Supplementary Note: Stepwise sequence changes in a nanobody modelled against a DUF3151 domain-containing protein from Rathayibacter

Target, DUF3151 domain-containing protein (possibly one domain of the full protein): MSGENLLDPEPNLLPDEPAFSAALARYAHPGAVEFAALAATHPRSPLAWALLADSVWGIDAALPSYAYARVGYHRGLDLLRSVGWRGQGPIPWRHGPNRGFLLSLYALRRAAESIGETEEVERLTQFLEQADPLAIGEIERYHEDALPPTAAIVILGAD
Starting binder, a nanobody of 117 residues: QVQLQESGGGLVQPGGSLRLSCAASGSISSFRLVGWYRQAPGKQREPVAISVLGVVEAYAEPVKGRFTISRDNAQNKVYLQMNSLKPEDTAVYYCWLKNLQTRRESWGQGTQVTVSS

Computed backbone of the complex, before any changes:
Amino acid sequence: MSGENLLDPEPNLLPDEPAFSAALARYAHPGAVEFAALAATHPRSPLAWALLADSVWGIDAALPSYAYARVGYHRGLDLLRSVGWRGQGPIPWRHGPNRGFLLSLYALRRAAESIGETEEVERLTQFLEQADPLAIGEIERYHEDALPPTAAIVILGAD
Amino acid sequence: QVQLQESGGGLVQPGGSLRLSCAASGSISSFRLVGWYRQAPGKQREPVAISVLGVVEAYAEPVKGRFTISRDNAQNKVYLQMNSLKPEDTAVYYCWLKNLQTRRESWGQGTQVTVSS
Repeated sequence: MSGENLLDPEPNLLPDEPAFSAALARYAHPGAVEFAALAATHPRSPLAWALLADSVWGIDAALPSYAYARVGYHRGLDLLRSVGWRGQGPIPWRHGPNRGFLLSLYALRRAAESIGETEEVERLTQFLEQADPLAIGEIERYHEDALPPTAAIVILGAD
Repeated sequence: QVQLQESGGGLVQPGGSLRLSCAASGSISSFRLVGWYRQAPGKQREPVAISVLGVVEAYAEPVKGRFTISRDNAQNKVYLQMNSLKPEDTAVYYCWLKNLQTRRESWGQGTQVTVSS
């Protein structure tokens, strides 16, 4: 993995977002309200939109999450083009600043699936795999259920 | 409601290291945000490190480069590795989880970290 082949395309590496990271760190209890404020004050950050999309997913309707993820996707494309991306080369998950774009793509795929947009799901899946074949697995590693709680947490009728 | 219990605090010399652990009573895989907060005497609780989606991290400026947050969904634990500790890091440290979908949060009871000669 660390050795480069002269035939391998150069990876696409997005810039750091230190202003966004600092702003996020100042919120005591970030949730949907705070992520909306972060997206409004950092509208070019794909990560800001991905977090907002995730924060409204599940309880709120799928369409707001879809819309926010779509913005994050397009803002990420803008950034990719600004660093020379023309549709080629990996967008590796291991490079932290790429994660906002990849998370936006994942959230968009999730929302598209929930409304039955099968062709979009296939397209976004192929995009994610071409960007980084491990990205979906990395994202979902933190989405999969852990082992069931141990017996120490079985408190029937307590509180 | 997931219950949280911190451990790993204690007394350490300046320049030393500690690893805080936060054990959860149930699955933490649905919690997009995990974090560590601290409260020094006479001060308000402040964020130290927040991990979003398990792979994106934000750190408060005073700890950036010295502290690392991580999580282990299989063991239902969250960690804070603290290196190059300073007296200013003396505080009670609390772990925190938030489920963005349900908006449920959980706080630990806290563990004392004291950095002193």

Residues were numbered sequentially along each chain as shown, not by an antibody scheme. The structures and the changes in binding described here were all computed by a model; none was observed in an experiment.

The site on the target combined helical residues, among them S21, L24, F35, L47, L51, D54, R99, L103, R110, R141, Y142 and H143, with loop residues such as A28, H29, P30 and W57. It was largely nonpolar, with charged and polar residues among the greasy ones. In the starting binder, CDR2 supplied mostly small and medium nonpolar side chains: I50 met P30, V52 met L51, and A58 met S21, L24 and A25. From CDR3, L100 sat against F35, D54 and S55, while K98 hydrogen-bonded to the backbone of P30. In CDR1, R32 formed a salt bridge with D54. Each step below was compared with the working design, meaning the best design up to that point.

Step 1 combined G26N and L100W. In CDR1, G26 had no steady contact with the target; in CDR3, L100 packed against F35, D54 and S55. The variant ranked lower than the starting binder, which remained the working design. The model gave no reliable placement for either new side chain. Tryptophan is much bulkier than leucine and may have been too large for this spot, although the pairing leaves the cause open.

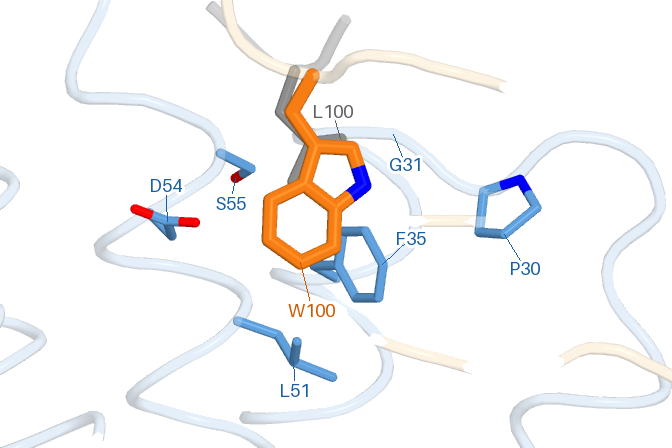
Close-up of L100W, with the old side chain in gray, the new one in orange and target residues, including F35, L51, D54 and S55, in blue. These views use one predicted model apiece and draw its polar contacts as dashes; the text follows the consensus of the predictions, so the two can differ.

Step 2 combined S29A in CDR1 with E57D in CDR2. S29 had hydrogen-bonded to D145 of the target, while E57 had no lasting partner. The variant came out ahead in the prediction and became the working design. A29 only grazed R141 and Y142, D57 made slight contact with S21, and the neighboring S30 now packed against E144. These modest contacts do not clearly explain the gain, and the two swaps were not separated.

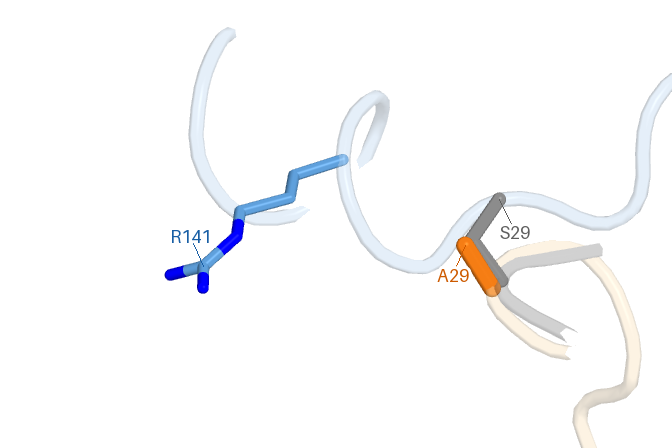
Close-up of S29A, with the old binder laid onto the new pose and target residue R141 drawn.

Step 3 combined A29D, R32L and V55I. A29 had only grazed R141 and Y142, R32 held its salt bridge with D54, and V55 in CDR2 packed on L47 and R99. The result was a better predicted binder, and it was carried forward. D29 formed a salt bridge with R141, L32 rested on Y142, and I55 kept its partners while adding G96. D57 also gained a backbone hydrogen bond to S21. The opposite charges of D29 and R141 may have helped, but credit cannot be divided among the three swaps.

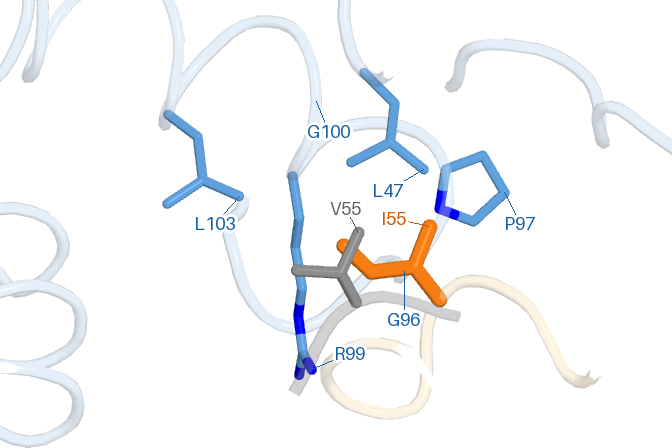
Close-up of V55I, with target residues including L47, G96, R99 and L103.

Step 4 combined D29A, A58V and Q101N. D29 held the salt bridge with R141, A58 packed against S21, L24 and A25, and Q101 in CDR3 touched D54, W57 and H143, with a hydrogen bond to H143. The variant ranked far lower, and the working design stayed as it was. No dependable pose emerged, so the new contacts are unknown. Alanine at 29 cannot carry the charge that paired with R141, which is one possible reason among several.

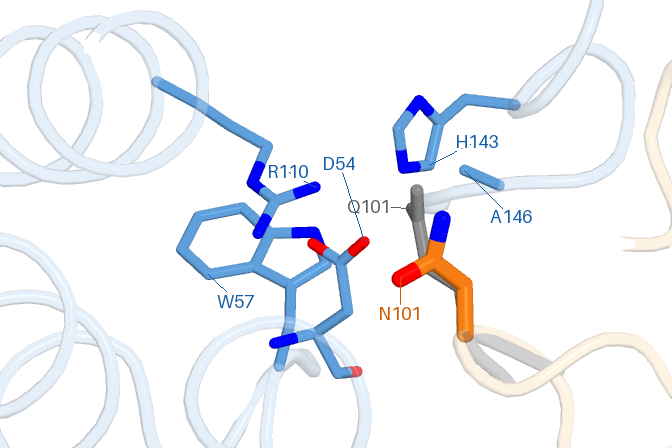
Close-up of Q101N, with target residues including D54, W57, R110 and H143.

Step 5 combined F31W in CDR1 with E105N in CDR3. F31 only brushed Y142, and E105 only brushed H29. The pair fell far behind in the prediction and was not kept. The model could not place the altered side chains with confidence, and such light starting contacts do not explain so large a drop.

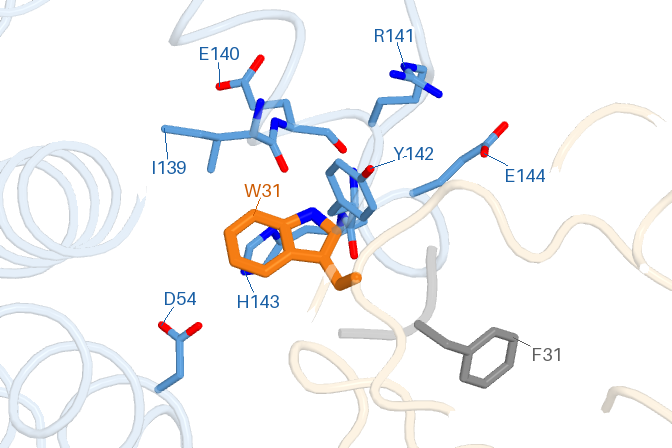
Close-up of F31W, with the variant laid onto the earlier design's pose and target residues including R141, Y142 and H143.

Step 6 combined I55D and R103Y. I55 packed on L47, G96 and R99; R103 in CDR3 hydrogen-bonded to the backbone of S55 and W57 and packed on I59. The variant was a far poorer predicted binder, so the working design was retained. D55 kept only R99. Y103 kept the hydrogen bond to the backbone of S55 and packed on S55 and I59, but lost W57. L53 moved from Y142 to R99. A charged aspartate is probably a poor match for nonpolar L47, though R103Y may have contributed.

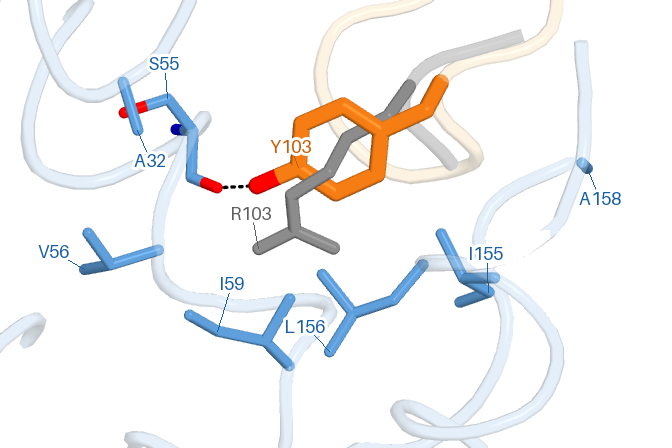
Close-up of R103Y, with target residues including S55, V56 and I59.

Step 7 combined I50R, I55L and L100M. I50 packed on P30, I55 on L47, G96 and R99, and L100 on F35, L51 and D54. The triple ranked far lower and was set aside. None of the three new side chains had a trustworthy position. Arginine brings length and charge to a place where isoleucine had met a proline, a plausible source of trouble, but the other two swaps could equally have mattered.

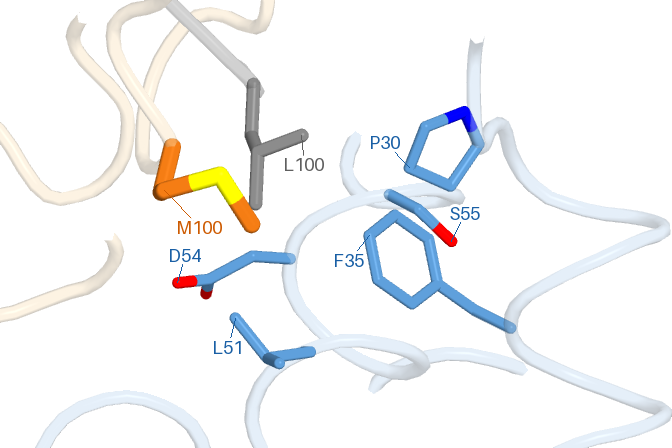
Close-up of L100M, with target residues including P30, F35, L51 and D54.

Step 8 was a single swap, V52T in CDR2. V52 packed on L51 of the target. On its own, the change left the variant far behind in the prediction, and the working design did not change. No firm pose was available for T52. Threonine is close to valine in size but carries a polar hydroxyl, so the likely problem is polarity beside a leucine.

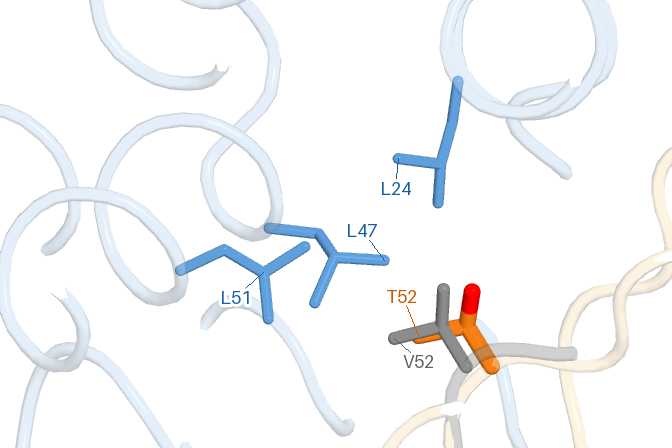
Close-up of V52T, with target residues L24, L47 and L51.

Step 9 combined F31T and Y59R. F31 brushed Y142, and Y59 in CDR2 lightly touched A25. The variant proved a far poorer predicted binder and was dropped. T31 packed on Y142 and R59 still touched A25, so the swapped positions lost nothing obvious. Elsewhere, S27 gained a hydrogen bond to R141 and V52 gained L24, while I50 lost P30, A58 lost L24 and L100 lost D54. Those losses may underlie the result.

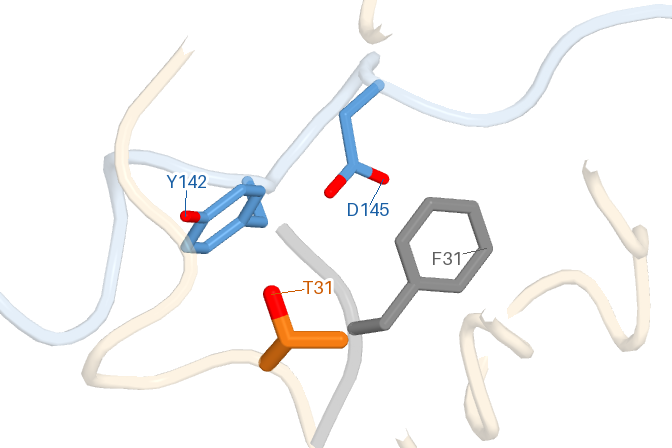
Close-up of F31T, with target residues Y142 and D145.

Step 10 combined F31D, V52L and E105V. F31 brushed Y142, V52 packed on L51, and E105 brushed H29. This variant, too, ranked far lower, leaving the working design in place. D31 and L52 kept their partners, but V105 had no steady one. P47 gained R26, I50 gained L24, and W96 hydrogen-bonded to the backbone of A28. Against that, Y37 lost both its packing on A28 and its hydrogen bond to that residue's backbone, and L53 lost L103. Leucine is larger than valine and may have disturbed its surroundings, but the three swaps cannot be told apart.

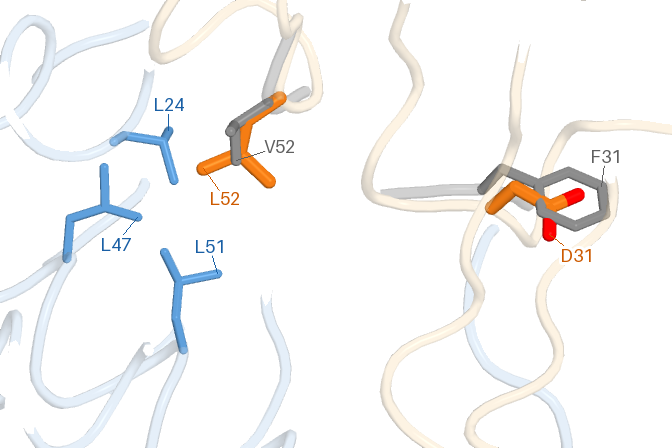
Close-up of V52L and F31D, with target residues L24, L47 and L51.

Step 11 combined D29S and K98R. D29 held the salt bridge with R141, and K98 hydrogen-bonded to the backbone of P30. The pair came out far behind in the prediction and was not adopted. R98 kept the hydrogen bond, whereas S29 only skimmed R141. S30 gained Y142, but L53 lost L103 and R103 lost I59. Uncharged serine cannot form a salt bridge, which may be part of the reason.

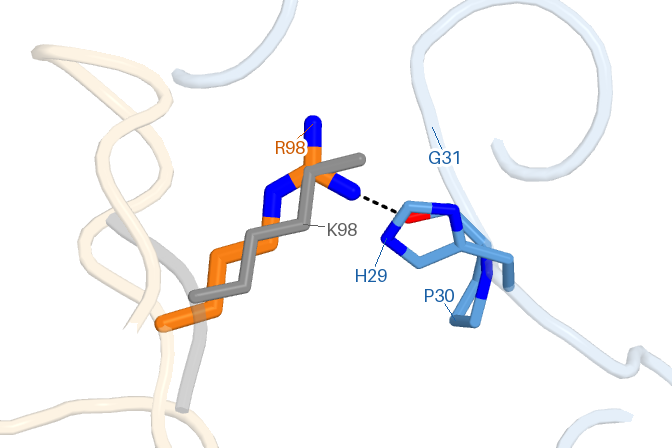
Close-up of K98R, with target residues H29, P30 and G31.

Step 12 tested Q101N alone. Q101 packed on D54, W57 and H143 and hydrogen-bonded to H143. The variant ranked higher and became the working design. N101 kept all three packing partners, but its hydrogen bond now went to R110. Asparagine is shorter than glutamine and still has an amide, which may suit this spot. The same swap had been part of the failed step 4, so it was probably not the cause there.

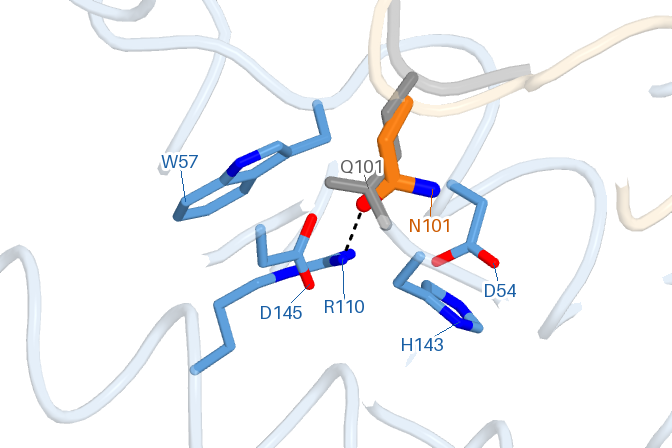
Close-up of Q101N, with target residues including D54, W57, R110 and H143.

Step 13 combined V56M in CDR2 with E105Q. V56 packed on F20, S21 and L47, and E105 hydrogen-bonded to H29. The prediction was essentially level with the working design, which was kept. M56 had the same three partners, while Q105 lost its steady contact. Methionine is also nonpolar, which may be why it was tolerated.

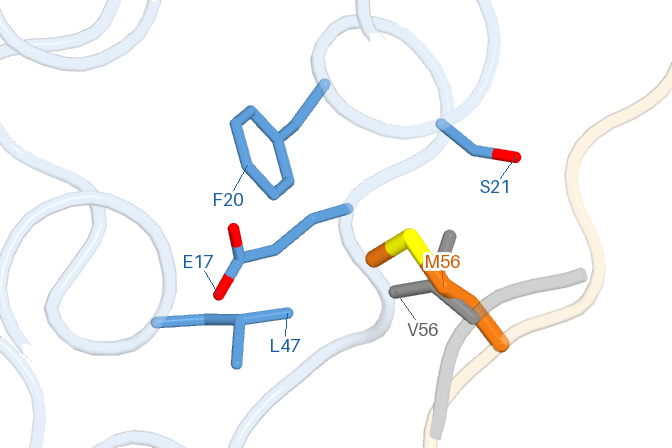
Close-up of V56M, with target residues E17, F20, S21 and L47.

Step 14 was the single swap L32F. L32 packed on Y142. The change made a far poorer predicted binder, and the working design stood. F32 still packed on Y142, and F31 picked up L103 and I139, but L100 lost L51 and N101 lost D54. The larger ring may have pushed neighboring residues out of place.

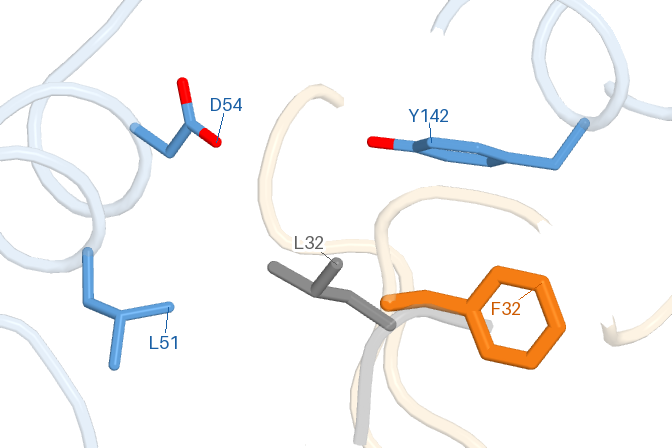
Close-up of L32F, with target residues L51, D54 and Y142.

Step 15 combined D29Y, L100G and E105G. By now D29 only grazed R141 and Y142, L100 packed on F35, L51, D54 and S55, and E105 hydrogen-bonded to H29. The variant ranked far lower and was rejected. No reliable pose was obtained. Glycine has no side chain with which to replace leucine's packing, a likely but unisolated reason.

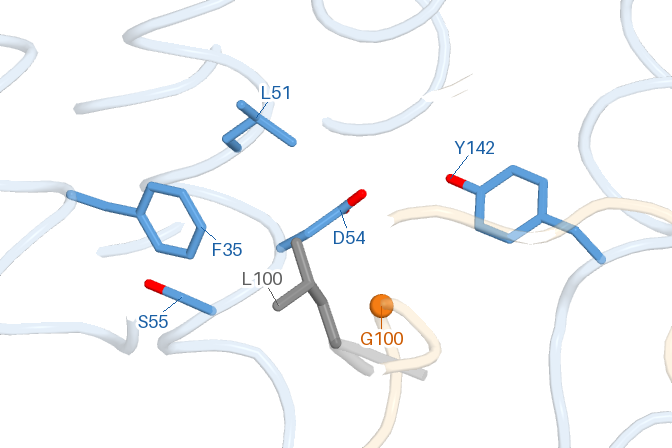
Close-up of L100G, with target residues including F35, L51, D54 and S55.

The best design overall was therefore the one reached at step 12. It differed from the starting binder by S29D, R32L, V55I, E57D and Q101N, and was predicted to bind far better.

Best design: QVQLQESGGGLVQPGGSLRLSCAASGSIDSFLLVGWYRQAPGKQREPVAISVLGIVDAYAEPVKGRFTISRDNAQNKVYLQMNSLKPEDTAVYYCWLKNLNTRRESWGQGTQVTVSS

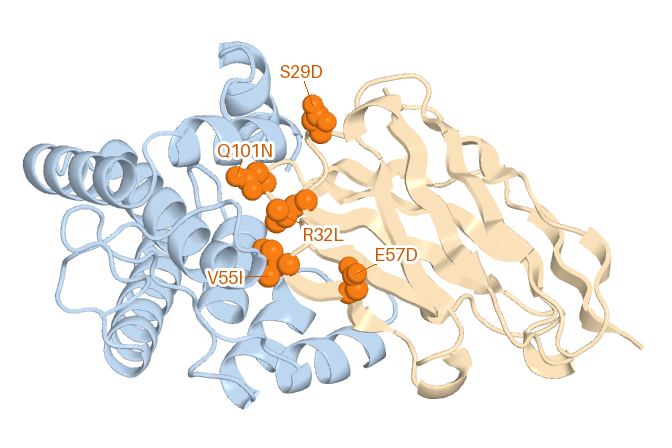
The whole final complex, with the target in pale blue, the binder in pale orange and the side chains that differ from the start as orange spheres.

Taken together, the predictions favor a binder that meets this target with well-fitted nonpolar side chains. The clearest evidence comes from single swaps. Position 52, against L51, favored valine over threonine; leucine also failed there, though in company. Position 32, against Y142, favored leucine over phenylalanine. Position 101, near D54, W57, H143 and R110, favored a short amide, with asparagine ahead of glutamine.

Other lessons are less certain because swaps came together. Position 100 appears to want leucine against F35, L51, D54 and S55, since tryptophan, methionine and glycine all appeared in losing combinations. Position 55 appears to suit isoleucine against L47, G96 and R99; aspartate and leucine both sat in failed variants. Keeping I50 against P30 and the small A58 against S21, L24 and A25 also seems prudent. Position 56 has more latitude, as methionine was tolerated.

Among polar contacts, K98 and Y37 reach the backbone of P30 and A28, and R103 that of S55 and W57, so they are worth preserving. Aspartate at 29 was present in the best design, but its salt bridge with R141 did not persist, so its value remains unclear. The role of E105 beside H29 is also unsettled. What the predictions most advise against is putting polarity at position 52 or extra bulk at position 32; charge at 50 or 55 and any replacement of L100 are also best avoided, with less certainty.